Q: How does a small protein grip an acidic surface that combines exposed strand backbone with patches of oily side chains?

A: It has to match hydrogen bonds, cover the oily patches and accommodate the charges. That is the problem posed by this site on FliW, a flagellar assembly factor from Paenibacillus. Every structure and binding effect here is computed, not measured.

Q: The target sequence is: MNRSEIISFSKGLPGFEELKQYVLEEHNEVFSYLKSTEREEVSFVVVDPFPFFPEYEFQASEEALEEIEFVDGENLEIKCIVTLHSNVQKTTANLLAPLIINANKKQGKQIVLHDNGYTAKHLLWPNVIHTEGGDR

The starting minibinder is: SILIRREPNGKLYINKRGEYISKSKEELEKELKEVEKEAKKYGIEIEFNEEMKDYPLGLNVIIFYLDKGIKEAKKEENQ

In silico complex, binder last:
Amino acid sequence: MNRSEIISFSKGLPGFEELKQYVLEEHNEVFSYLKSTEREEVSFVVVDPFPFFPEYEFQASEEALEEIEFVDGENLEIKCIVTLHSNVQKTTANLLAPLIINANKKQGKQIVLHDNGYTAKHLLWPNVIHTEGGDR
Amino acid sequence: SILIRREPNGKLYINKRGEYISKSKEELEKELKEVEKEAKKYGIEIEFNEEMKDYPLGLNVIIFYLDKGIKEAKKEENQ
């Protein structure tokens, strides 16, 4: 699936606030690269959090939604930045600060959640796998 | 404000068009075999829980890690 269109992050991303333009390059059904078009070496691995965290949920404020020009009927994509590790079991996703992306208007924002128990380092695949993983 | 979550049946209520795992386990196992063959050429090894291979989601993760390793090894060939 080709996703070559530029997505604008008007407030940038943490540590790279000056970089506003990214391309979301899909790798497979759950992983993507979010690549800066302004500084070639800047790239983030991002994931669709919902397959990994089926109960993940949060509220986006009206201000955040207005910033990405979101209106009913448009497509909203959710991505979380991933920190990779040589041991796959130590890979983490930042559920505290999801990226919300208006796929129609190509505008995105990282929001920071409060008081909901999420952290910046949730294990993507914890070592303890219970038998119910496939039946839910 | 707007509540963002995936519905219990996998469908999004609030305009989220989730990226579903549409490939079957069998399709992903075939892809894994192909990627493992390429990874072997570059001596790439990754550490993971073998139970991950029982799930389409887990296969996607393993394949991603191997593909990333292959991509990095190919960059080193360019020096």

Each round mutates the working design, the best so far. The first makes K16->R and L57->Y. Binder K16 forms a salt bridge with target D48, and L57 rests on target V30, P51, F52 and W125. What happens?

A: The pair ranks lower. R16 trades the salt bridge for contact with target F50, Y57 loses V30, and the binder shifts. Either mutation could be responsible.

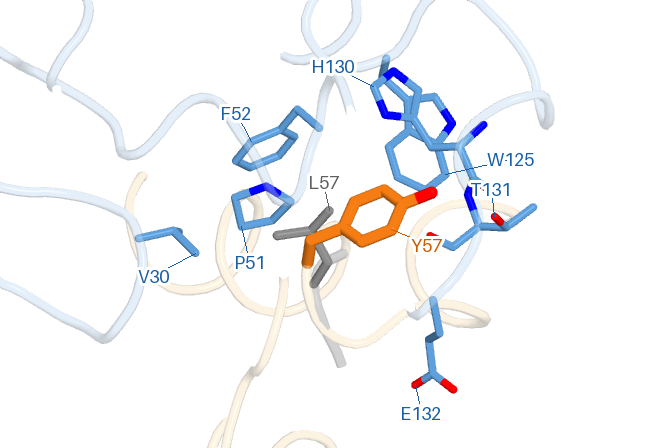
L57->Y near target V30, P51, F52 and W125, with the old side chain gray, the new one orange and target residues blue. Here and below, any dashes link polar atoms that lie close in one sampled model; the text follows the consensus of the predictions, so the two can differ.

Q: What about I46->P with Y65->R? Binder I46 grazes target V88, while Y65 lies against target L84 and V88 and hydrogen-bonds to T91 and the H85 backbone.

A: Predicted affinity decreases. P46 remains marginal, and R65 keeps only the V88 contact. Losing a ring that both packs and hydrogen-bonds is the likelier cause.

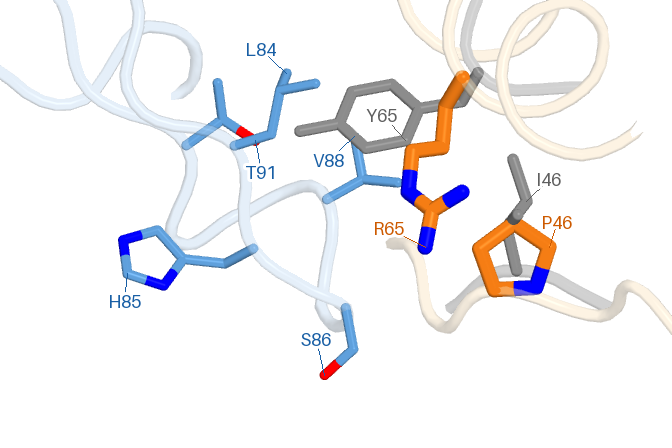
Y65->R and I46->P beside target L84, H85, V88 and T91.

Q: And N15->D with K23->R? Binder N15 touches target F70 and E74, and K23 makes a backbone hydrogen bond to target E29.

A: That is a large predicted loss, although R23 adds a salt bridge to E29. D15 now touches target N75, and its charge may suit this acidic neighborhood poorly.

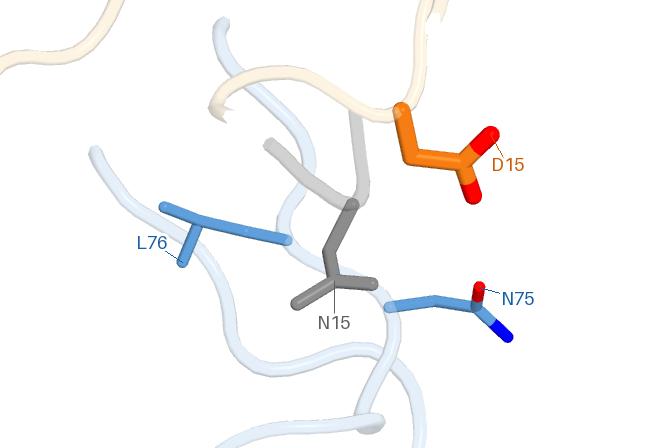
N15->D near target N75 and L76, with the old binder overlaid on the new pose.

Q: Next come I21->L and G58->M. Binder I21 only brushes target E29 and V30, as G58 does target W125.

A: Predicted affinity increases, and both are carried forward. L21 settles against E29 and M58 against W125, plausibly covering surface that glycine leaves bare. The pose also shifts, leaving the binder's second strand paired with target F58 and A60 in place of its first, so the credit is hard to assign.

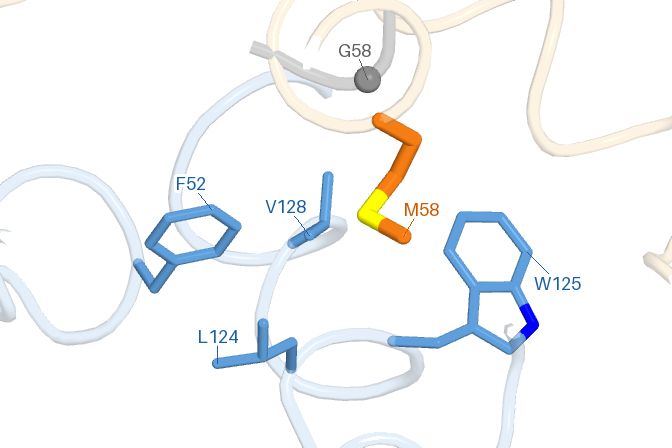
G58->M beside target F52, L124 and W125.

Q: How do I14->M and I46->Q fare? Binder I14 now pairs with the backbone of target F58 and nestles among F58, L76 and I78; I46 touches target V88.

A: They are expected to hurt. Q46 still reaches V88, but M14 has no lasting contact, and the pose moves. Flexible methionine may anchor the strand less well than branched isoleucine.

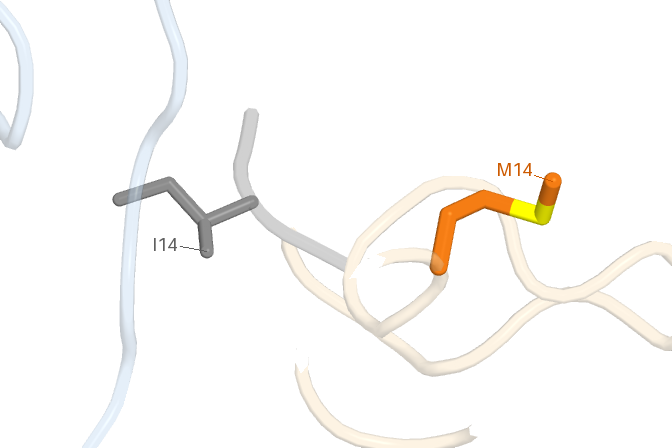
I14->M, with the old binder overlaid on the new pose.

Q: What does L12->Y do alone? Binder L12 shares a backbone hydrogen bond with target A60 and contacts L65 and F70.

A: It ranks higher and joins the working design. Y12 keeps the backbone bond and L65, exchanging F70 for target E62. A ring with a polar tip probably suits this border between oily and charged surface.

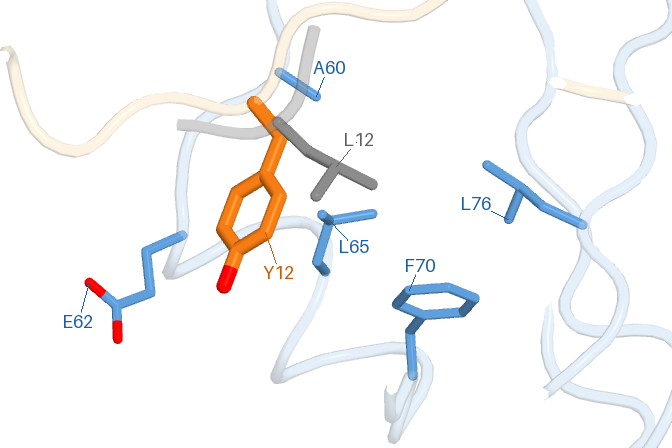
L12->Y among target A60, E62, L65 and F70.

Q: And Y20->K with E47->K? Binder Y20 has no consistent partner, while E47 touches target N87 and bonds to V88, backbone to backbone.

A: The ranking hardly moves, so neither is kept. K20 finds no partner and K47 retains both contacts. A backbone bond can presumably survive a reversal of side-chain charge.

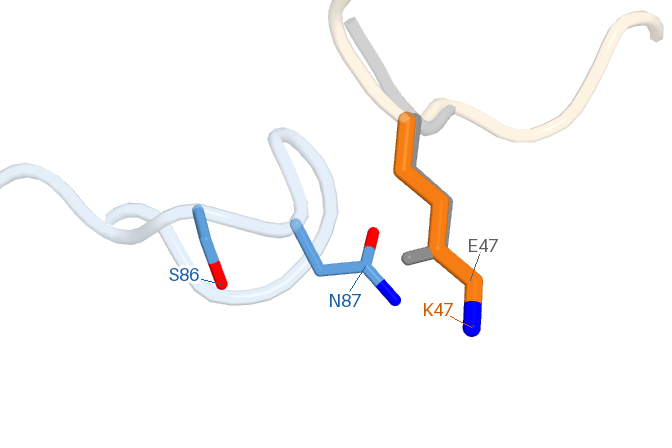
E47->K beside target S86 and N87.

Q: What of N15->D by itself, now that binder N15 leans on target E57?

A: Predicted affinity is lower. D15 holds no steady contact, the binder shifts, and its I2 leaves target F50, L76 and I78. Repulsion from the acidic surface would fit both rounds that place aspartate here.

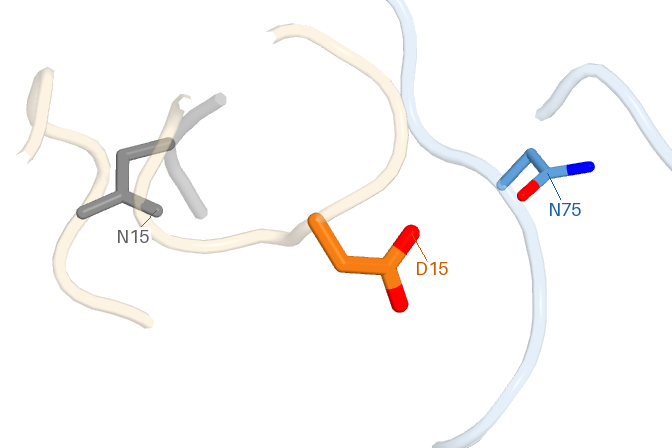
N15->D near target N75, with the old binder overlaid on the new pose.

Q: Now take I4->V and L57->E. Binder I4 sits on target F70 and L76, and L57 on target P51 and F52.

A: A predicted gain, and both enter the working design. The new residues keep the same partners, while binder I14 gains contact with target L76, and binder N60 with target N28. Slightly closer seating is possible, but the contacts offer no clear explanation.

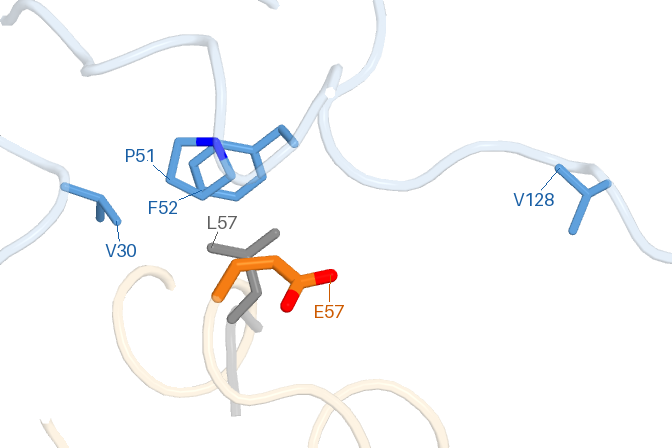
L57->E near target V30, P51 and F52.

Q: What follows from I2->L and I14->L? Binder I2 covers target F50, L76 and I78, and I14 covers F58, L76 and I78.

A: This design ranks lower. The binder repositions, with L2 moving to target A60, L65 and F70 and L14 disengaging. Leucine is just as oily, so shape probably matters: isoleucine branches nearer the backbone and favors strands.

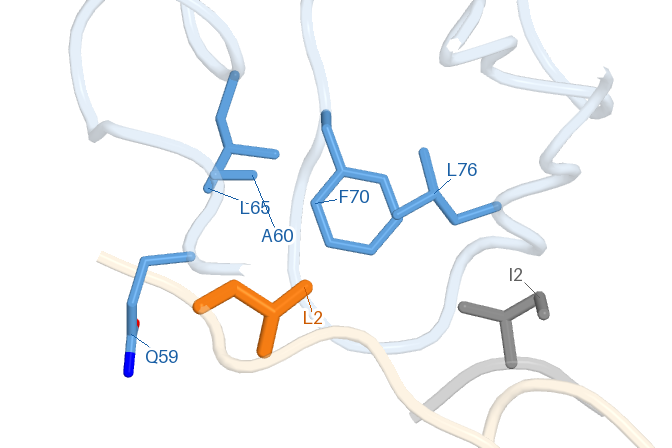
I2->L near target A60, L65 and F70, with the old binder overlaid on the new pose.

Q: And D67->E, where the binder's aspartate touches and hydrogen-bonds to target H27?

A: Predicted affinity is essentially unchanged, and D67 stays. Glutamate makes the same contacts, suggesting that either length reaches.

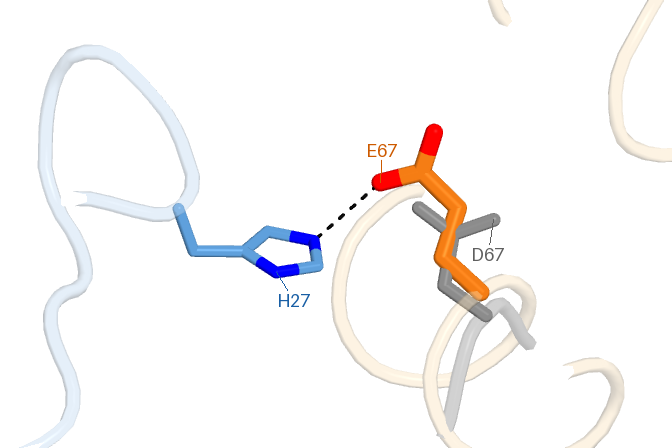
D67->E beside target H27.

Q: How about N60->Y with N78->S? Binder N60 contacts target N28 and V30, with a backbone hydrogen bond to N28; N78 has no regular partner.

A: The pair ranks about level. S78 stays unengaged. Y60 adds packing and a hydrogen bond with target E29, but the N28 bond goes, as does binder K23's bond to E29.

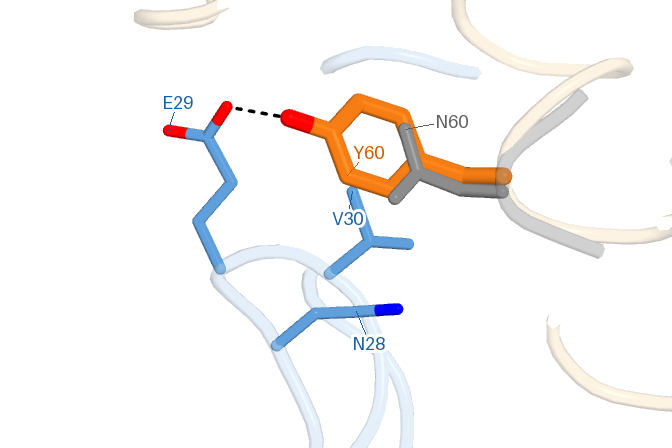
N60->Y with target N28, E29 and V30.

Q: And N60->Y alone, replacing those same contacts with target N28 and V30?

A: Again the prediction is flat, so N60 remains. The same exchange occurs, and the bond gained may simply offset those lost.

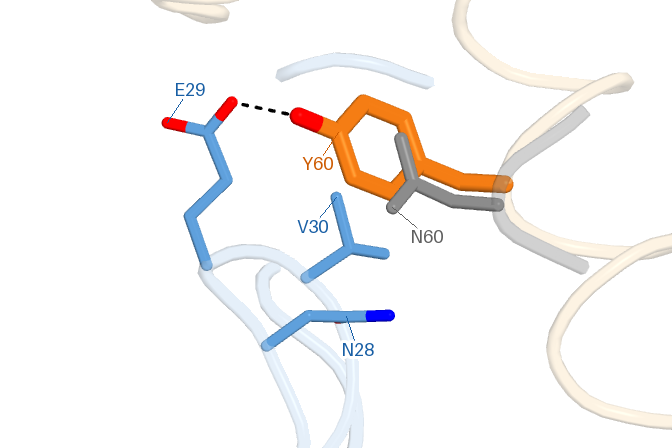
N60->Y alone, beside target N28, E29 and V30.

Q: Suppose N60->Y comes with E57->A, shortening the binder side chain that lies on target P51 and F52?

A: No appreciable change is predicted, and neither is adopted. Y60 behaves as before, and A57 still touches both residues. Since N60->Y is neutral alone, the binder's glutamate appears dispensable.

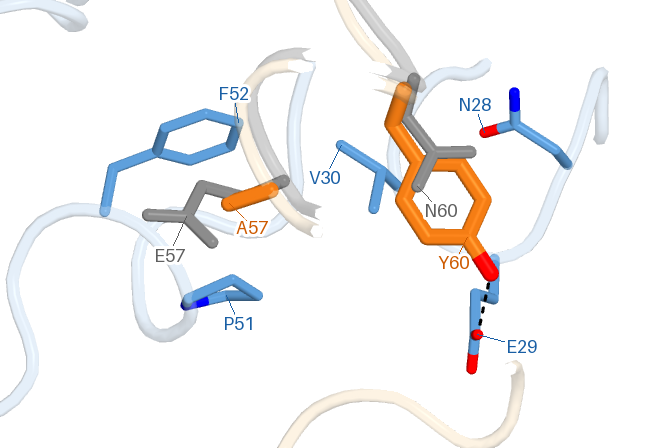
N60->Y and E57->A near target N28, E29, V30, P51 and F52.

Q: What about E57->F with F64->N? Binder E57 meets target P51 and F52, while F64 is surrounded by target H27, F31, Y33, V45 and L84.

A: Predicted affinity falls steeply. No reliable pose emerges, so the new contacts are unknown. Small, polar asparagine would probably leave that largely hydrophobic pocket unfilled, though a ring at binder position 57 may also interfere.

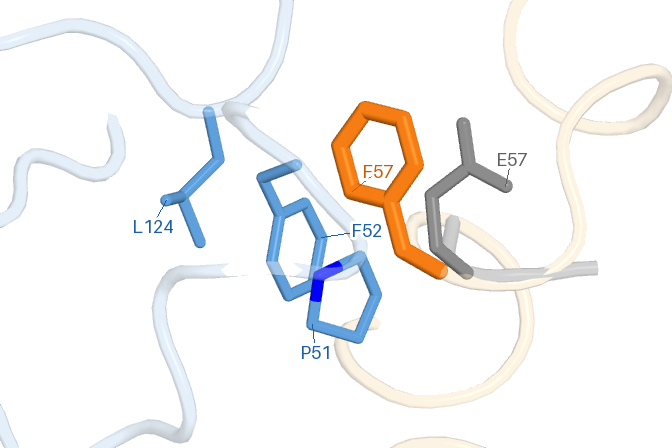
E57->F near target P51, F52 and L124, with the variant overlaid on the earlier pose.

Q: And Y13->D with I14->V? Binder Y13 packs against and hydrogen-bonds to target E57, and I14 occupies the target's F58, L76 and I78 patch.

A: These are expected to hurt. The pose shifts, D13 loses contact, and V14 ends up at target P54. Charge repulsion, a smaller anchor or both could explain it.

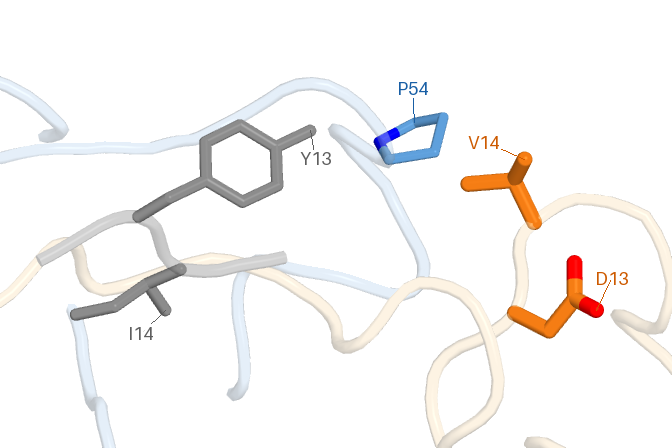
I14->V and Y13->D near target P54, with the old binder overlaid on the new pose.

Q: Which design ranks highest overall?

A: The one carrying I4->V, L12->Y, I21->L, L57->E and G58->M. It ranks far above the start, with a confidently modelled interface.

Its sequence is: SILVRREPNGKYYINKRGEYLSKSKEELEKELKEVEKEAKKYGIEIEFNEEMKDYPEMLNVIIFYLDKGIKEAKKEENQ

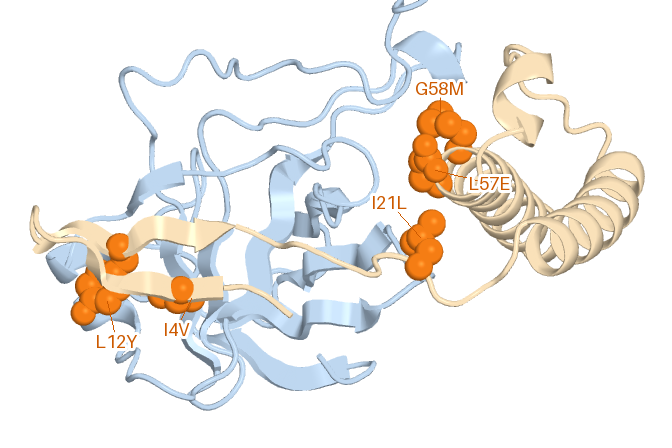
The final complex, with the target pale blue, the binder pale orange and changed side chains as orange spheres.

Q: So what does this target want from a binder?

A: The predictions favor a strand paired with target F58 and A60, with tyrosine at binder position 12 and branched hydrophobic residues at 2, 4 and 14 covering the patch around target L76. On the binder's helix, they favor M58 against target W125, aromatic F64 in the pocket by target F31 and Y33, and Y65 packing and hydrogen-bonding near target L84 and T91. Binder positions 47, 60 and 67 tolerate the alternatives tried.

They disfavor aspartate at binder position 15, and perhaps 13. Replacing I14, F64 or Y65, or putting an aromatic ring at binder position 57, also looks risky, although each of those mutations comes paired with another, so its own cost is uncertain.